A binder at this site had to pair with exposed strand backbone, cover scattered hydrophobic side chains and accommodate charges of both signs. The target was the bacterial UPF0235 protein GX659_03485, and the binder was an antibody Fv.

Target sequence: MDLNFRKTSDGIVLNCRVTPRAKKSAIKGERLGVLQVALNAPPVDGKANEELIRLLSKSTGIPKSRILIIKGLAGRDKSVLFQGVTEKDLVFK

Starting Fv: VH: EVKLQESGPGLVAPSQSLSITCTVSGFSLENTDVNWVRQPPGKGLEWLGMIWDTGKLDYNSALKSRLSISKDNSKSQVFLKMNSLQTDDTARYYCARENPRNPGAYMGYWGQGTSVTVSS VL: DIELTQSPASLAVSLGQRATISCRASKSLYFTGHNYLFWYQQKPGQPPKLLIYLAKKRASGVPDRFWGSGSGTDFTLNIHPVEEEDAATYYCQHIYSDDLTFGAGTKLEIK

Modelled complex:
């Protein structure tokens, strides 16, 4: 995937677009550098955000405690920080 | 070195439009969000909106119908337009960006601001 | 819509003492281990300067006599020891929604 990673001193930031209420949570690929994510969760009370963090942790092997939504808590477009990693460490499986 | 510099008209008549340019250097707008904030004389800070690195726009909901934010990545410029000015839109207008060393540190760098007076 | 209420509106503190400034949010700013609350300092005639991000983390170059505390809806900015250069207005801000709102400010004066 050709994701637009932003390098920072605390780790790597990337943008995602989430689609809630999916039948299955999955990473759907990339579009214009933005990670496309389907979530089996409603878009209410932080449930979609919790599922996003769970899926990203599972897909990368990075602990949930090092995955922070830094922008877009209320919307479908989100920025996510992966703390303490470099681009080479950030692989989606 | 990160720098932001606002440039605006100074004095504007009521009912007219305001256009302010934020010129940036030391970073790429393709990788950075930029926020707009205003401050009326003797009063507090009011967030106006932001443009994401991706071009996504968020606006202060109370002002959204009068605001337009855009950017030109190749010129390193962000633009604020506000329509239908009234005297209570008199303020200092700032642009600000996220600190790249501290992700989630919104508005870590600020311009000096430009003063706009709305007067008949 | 999230409202931020700062208190007090102003305070006067002697050099070397502690200043404590409060910010209360109408809705919890906590999500997954982080509080989305920010503190800014603004000296007269200057743009605001970021002091604290995510409630407790100091921005680059901010001395450790500034620290944030609190969680959920109740937050404080602490300054100890207070120095003459700390005379300023302090603002809290949230980024919980698409509307980024500032508190009304707290003016700190040095006796």
């Amino acid at each position: 995937m050709d994701l637009n990673f932003r390098k920072t001193s605390d780790g790597i930031v990337l943008n995602c677009r989430v689609t809630p209420r999916a039948k299955k949570s999955a990473i759907k690929g990339e579009r214009l550098g933005v990670l496309q994510v389907a979530l089996n969760a409603p878009p209410v009370d932080g449930k979609a955000n919790e599922e996003l963090i769970r899926l990203l942790s599972k897909s990368t092997g990075i602990p949930k405690s090092r995955i922070l939504i830094i922008k877009g808590l209320a919307g479908r477009d989100k920025s996510v920080l992966f703390q303490g990693v470099t681009e080479k460490d950030l692989v989606f499986k | 070195e990160v720098k932001l510099q606002e440039s605006g008209p100074g004095l504007v008549a009521p009912s007219q439009s305001l256009s302010i340019t934020c010129t940036v250097s030391g970073f790429s707008l393709e990788n950075t969000d930029v926020n707009w904030v205003r401050q009326p004389p003797g009063k507090g800070l009011e967030w106006l909106g932001m443009i994401w690195d991706t071009g996504k726009l968020d606006y202060n909901s109370a002002l959204k119908s009068r605001l337009s934010i855009s950017k030109d990545n190749s010129k390193s410029q962000v633009f604020l337009k506000m329509n239908s000015l009234q005297t209570d839109d008199t303020a200092r207008y700032y642009c600000a960006r996220e600190n790249p060393r501290n992700p989630g540190a919104y508005m870590g760098y600020w311009g000096q601001g430009t003063s706009v007076t709305v007067s008949s | 819509d999230i409202e931020l209420t700062q208190s007090p509106a102003s305070l006067a503190v002697s050099l070397g003492q502690r200043a404590t400034i409060s910010c209360r949010a109408s809705k919890s700013l906590y999500f997954t281990g982080h509080n989305y609350l920010f503190w800014y300092q603004q000296k007269p005639g200057q743009p605001p300067k970021l002091l604290i991000y995510l409630a407790k983390k100091r921005a680059s170059g901010v001395p450790d006599r500034f620290w944030g505390s609190g969680s959920g809806t109740d937050f404080t900015l602490n300054i100890h020891p207070v120095e003459e250069e700390d005379a300023a207005t302090y603002y809290c801000q949230h980024i919980y929604s698409d509307d980024l709102t500032f508190g009304a400010g707290t003016k700190l004066e040095i006796k």

Every structure and outcome here was computed rather than measured in a lab. Numbering is sequential along each chain, and each round edited the best design so far, called the reference.

Round 1 made heavy-chain D53N/P103A. In CDR-H2, D53 had hydrogen-bonded to target N15, while P103 in CDR-H3 had rested against target T8, D10 and L81. The model predicted improved binding, and the pair entered the reference. N53 kept the hydrogen bond, A103 retained only T8, and heavy-chain D33 gained a salt bridge to target R6. Removing a charge or freeing the loop may have helped, but neither edit was tested alone.

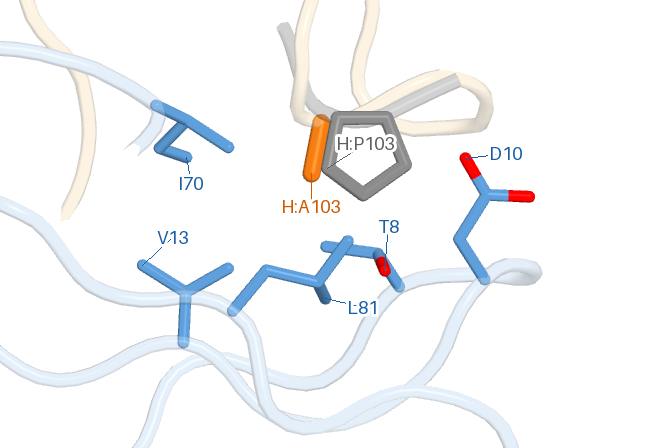
Heavy-chain P103A near target T8, D10 and L81, with the old side chain gray, the new one orange and target residues blue. Here and below, any dashes link polar atoms that lie close in one sampled model; some don't hold up in repeat predictions, and the text doesn't count them.

Round 2 tried heavy-chain D58H, at a CDR-H2 position without a persistent target contact. The model suggested that this hindered recognition, so it was dropped. H58 made no lasting contact either, but heavy-chain K56 now sat near both target D77 and the like-charged R17, and the bridge from heavy-chain D33 to target R6 disappeared. Any explanation was probably indirect.

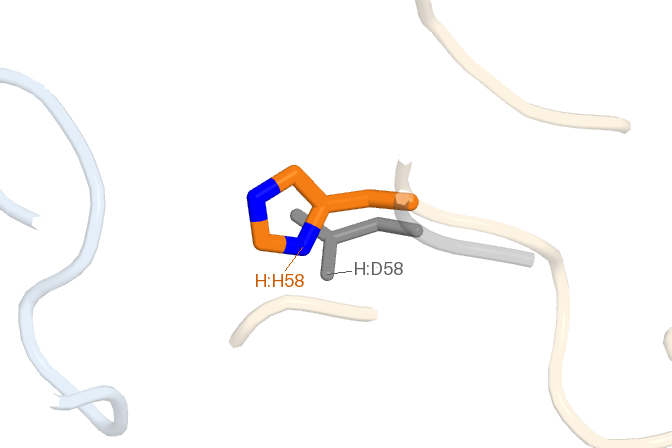
Heavy-chain D58H, with no target residue near enough to show.

Round 3 combined heavy-chain N31F with light-chain D98V. N31 in CDR-H1 had made a backbone hydrogen bond to target R6, and D98 in CDR-L3 had grazed target A74 and G75. The pair seemed to hurt predicted binding badly and was discarded. The complex could not be placed reliably, leaving no contacts to explain why.

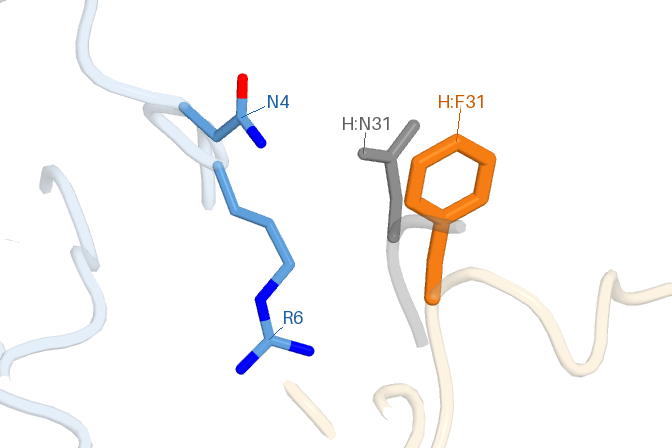
Heavy-chain N31F beside target N4 and R6.

Round 4 made heavy-chain W52D, replacing a CDR-H2 ring that had lain across target K71, G72, D77 and K78. It was predicted to weaken binding greatly and was rejected. D52 formed a salt bridge to target K71, but heavy-chain D33 lost its own, and heavy-chain N53 lost target N15. A charge pair apparently could not replace broad aromatic packing.

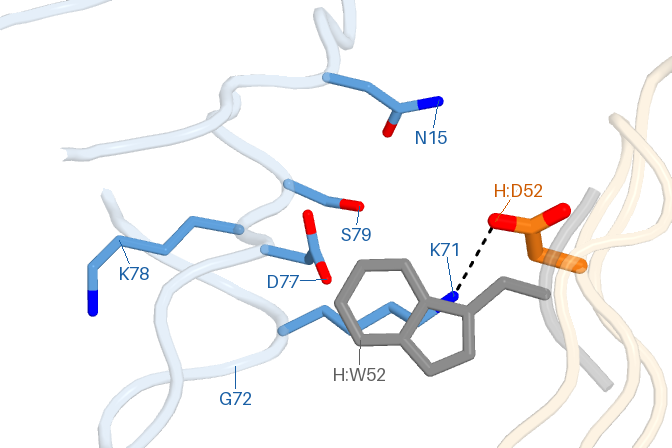
Heavy-chain W52D among target K71, G72, D77 and K78.

Round 5 tested light-chain Y36Q/D98E. Y36 in CDR-L1 had hydrogen-bonded to the target I69 backbone and packed against I69 and L73, while D98 had brushed target A74 and G75. The model returned impaired binding, so the reference stood. Q36 kept the hydrogen bond and L73 but lost the I69 packing, and E98 made no stable contact. Losing the ring was a plausible cause, though the edits were not separated.

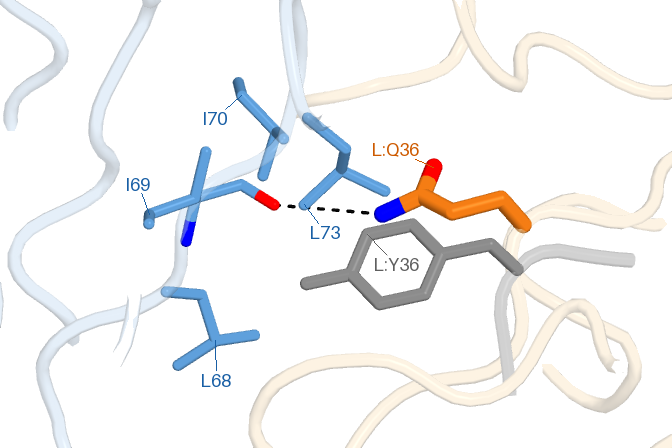
Light-chain Y36Q beside target I69, I70 and L73.

Round 6 made light-chain F31I/Y53V. F31 in CDR-L1 had covered target G46, L73 and the helix residues N49, E50 and I53, whereas framework Y53 had only skimmed target D10. Modelling suggested poorer recognition, and neither edit was kept. I31 made only glancing contacts, and V53 none that persisted. The smaller, branched isoleucine probably filled the space by the helix less well, although Y53V may have contributed.

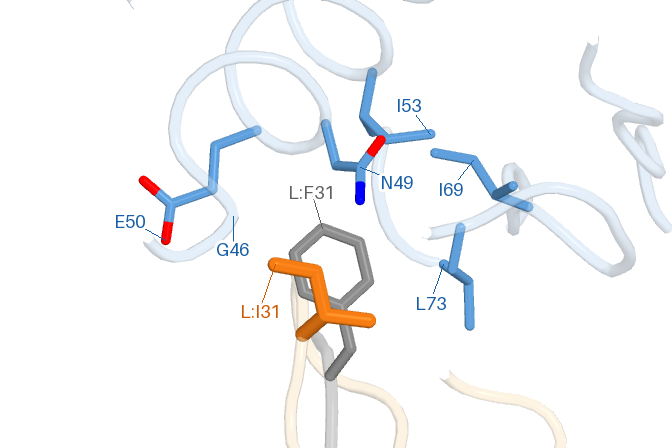
Light-chain F31I facing target N49, E50, I53 and L73.

Round 7 tried light-chain Y36M alone, again replacing the tyrosine on target I69 and L73. It seemed to hurt modelled binding and was set aside. M36 still reached L73 but lost both the hydrogen bond and the packing at I69, consistent with a flexible side chain that has no donor for the backbone.

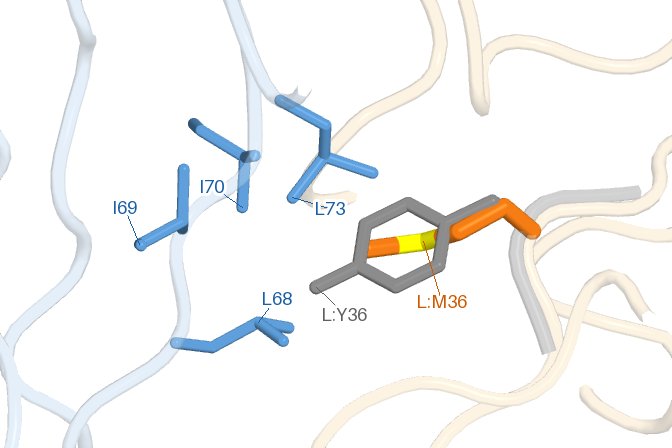
Light-chain Y36M near target I69 and L73.

Round 8 paired heavy-chain N53Q with light-chain D98M. N53 had bonded to target N15, and D98 had lain at the fringe of target A74 and G75. Binding was predicted to weaken sharply, so both were dropped. Q53 switched its hydrogen bond to target R6, which lost its bridge to heavy-chain D33, and M98 packed against target A74. The longer amide may have upset the polar network, but its share of the loss was unresolved.

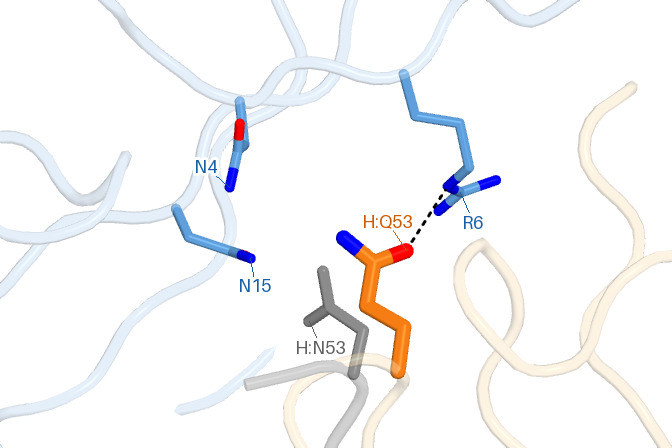
Heavy-chain N53Q with target N4, R6 and N15.

Round 9 made heavy-chain Y106H in CDR-H3, where tyrosine had leaned on target K71. Computed binding was essentially unaltered, and the reference stayed. H106 kept that contact and hydrogen-bonded to the target I70 backbone, suggesting that either ring could serve.

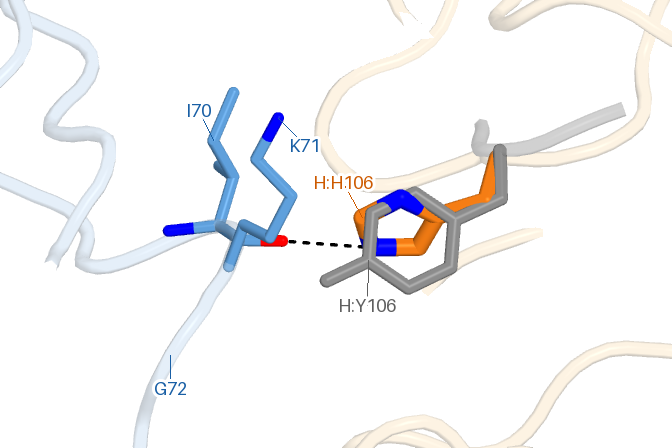
Heavy-chain Y106H beside target I70, K71 and G72.

Round 10 tested light-chain T32R in CDR-L1, where threonine had scarcely reached target E50 and I53. The model suggested greatly enhanced recognition, and this became the reference. R32 packed against both helix residues and formed a salt bridge with E50. Arginine probably suited the spot because it was long enough to span the gap and ended in a complementary charge.

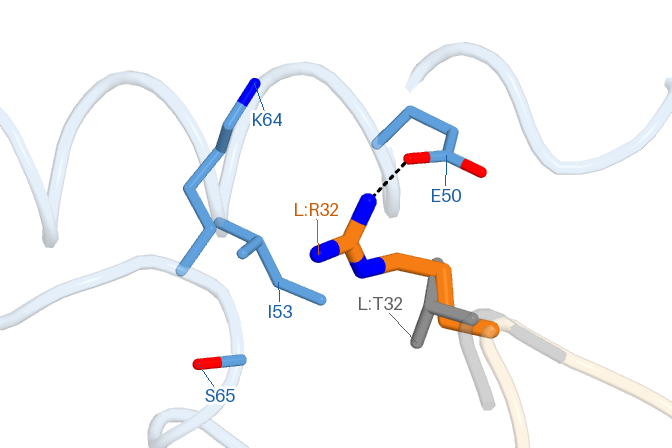
Light-chain T32R facing target E50 and I53.

Round 11 made heavy-chain N31Q/A103N. N31 had lightly touched target N4 and R6, while A103 had contacted target T8 and L81 and made a backbone hydrogen bond to D10. The pair seemed to matter little for predicted binding and was not adopted. Q31 bonded to target N4, and N103 to target T8 and D10. The new hydrogen bonds may only have repaid the cost of taking polar groups out of water.

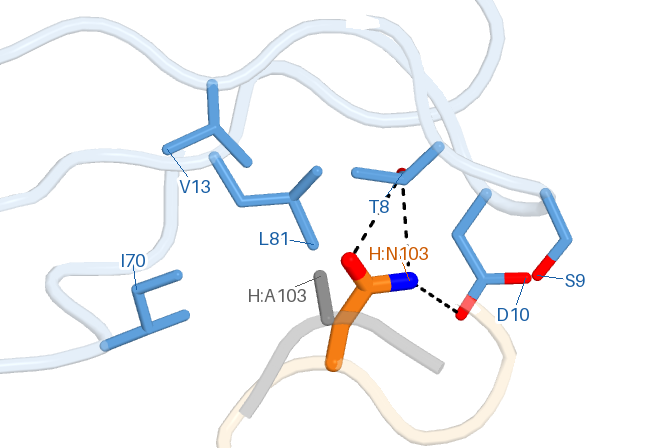
Heavy-chain A103N near target T8, D10 and L81.

Round 12 tried light-chain H34R, at a CDR-L1 position resting on target L68. Binding was predicted to stay about the same, so histidine remained. R34 also rested on L68, apparently finding no partner for its charge.

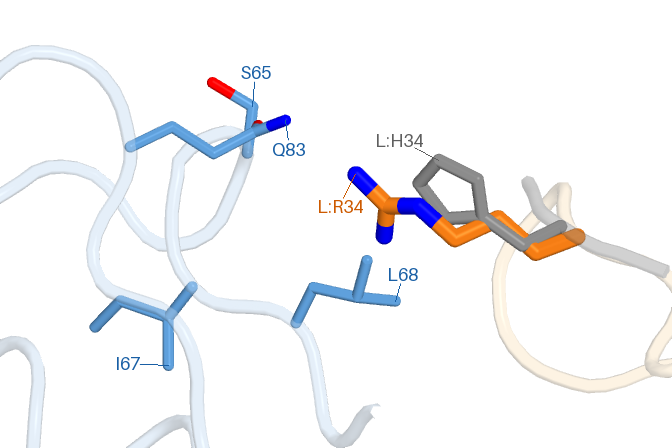
Light-chain H34R near target S65, L68 and Q83.

Round 13 made heavy-chain N31Q/P100V. N31 had only grazed target N4 and R6, as P100 in CDR-H3 had target K7, T8 and S9. The model reported improved binding, and both edits joined the reference. Q31 hydrogen-bonded to the backbone of target F5 and K7, V100 packed against target T8 and I70, and heavy-chain D33 regained target R6. Since N31Q had also appeared in a neutral pair, valine may have supplied the gain or helped seat the glutamine, but neither was isolated.

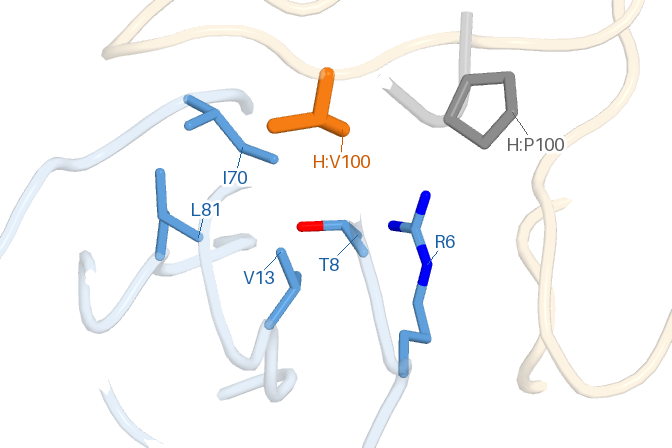
Heavy-chain P100V near target T8 and I70, with the old binder overlaid on the new pose.

Round 14 tested heavy-chain E30T in CDR-H1, where glutamate had just brushed target N4. The model suggested no real effect on recognition, and the edit was left out. T30 merely brushed target R6 instead, as might be expected at the interface rim.

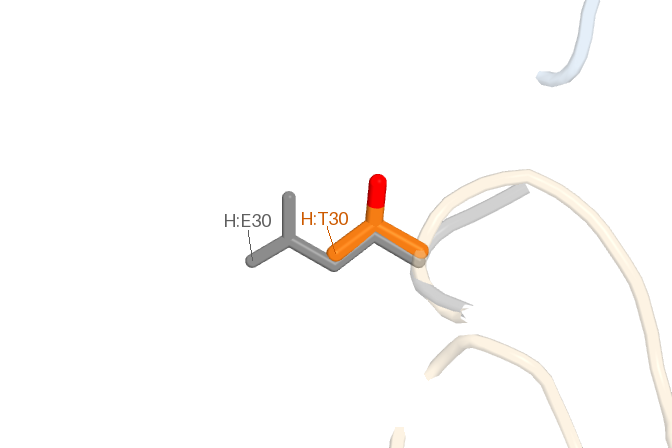
Heavy-chain E30T, with no target residue close enough to draw.

Round 15 made heavy-chain R101S in CDR-H3, where arginine had marginal contact with target D10. It seemed to hurt predicted binding and was rejected. S101 touched D10 just as lightly, but heavy-chain Q31 lost its bonds to target F5 and K7. The local contacts did not explain the result, which may have reflected a shifted pose.

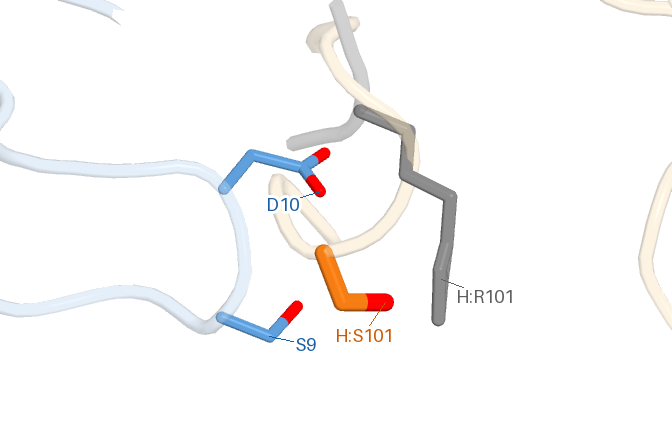
Heavy-chain R101S near target S9 and D10, with the old binder overlaid on the new pose.

Round 16 combined heavy-chain R101S with light-chain Y36F. R101 had skimmed target D10, and Y36 had bonded to the target I69 backbone while contacting I70 and L73. The pair was predicted to weaken binding greatly and was discarded. F36 kept the packing without the hydrogen bond, and S101 stayed marginal. Because the loss exceeded that from R101S alone, the tyrosine hydroxyl probably mattered.

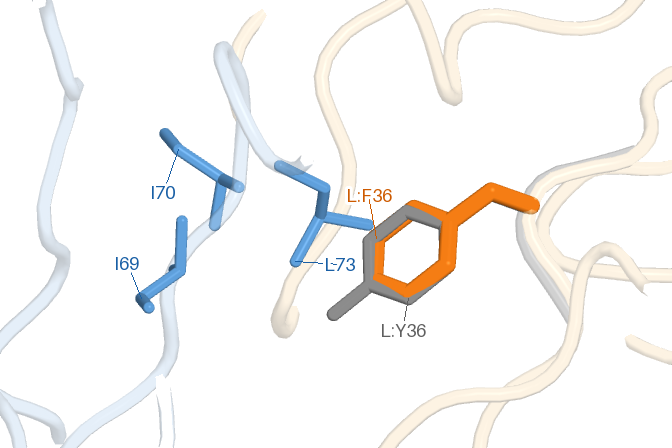
Light-chain Y36F beside target I69, I70 and L73.

The best design was the round 13 reference, carrying heavy-chain N31Q/D53N/P100V/P103A and light-chain T32R. Its predicted binding was far better than the start's, and its interface was modelled with confidence.

Final Fv: VH: EVKLQESGPGLVAPSQSLSITCTVSGFSLEQTDVNWVRQPPGKGLEWLGMIWNTGKLDYNSALKSRLSISKDNSKSQVFLKMNSLQTDDTARYYCARENVRNAGAYMGYWGQGTSVTVSS VL: DIELTQSPASLAVSLGQRATISCRASKSLYFRGHNYLFWYQQKPGQPPKLLIYLAKKRASGVPDRFWGSGSGTDFTLNIHPVEEEDAATYYCQHIYSDDLTFGAGTKLEIK

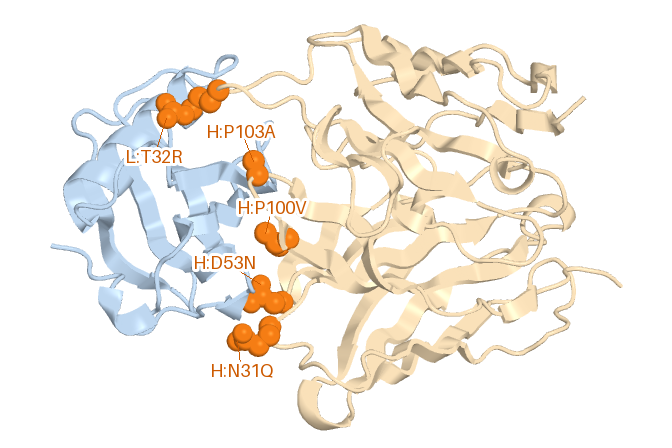
The final complex, with the target pale blue, the binder pale orange and side chains changed from the start as orange spheres.

Overall, the predictions favored large aromatics at heavy-chain 52, over target K71, and at light-chain 31, against the helix. Light-chain 36 did best as tyrosine, offering both a ring and a donor for the target I69 backbone, and light-chain 32 as an arginine reaching target E50. Along the strands, the favored design used heavy-chain D33 and E98 to meet target R6 and K71, heavy-chain Q31 and N53 as amides for the target backbone and N15, and compact nonpolar residues at heavy-chain 100 and 103. The predictions argued against shrinking the three aromatic anchors, counting on extra hydrogen bonds alone, or assuming that residues with little direct contact, such as heavy-chain D58 and R101, were free to change.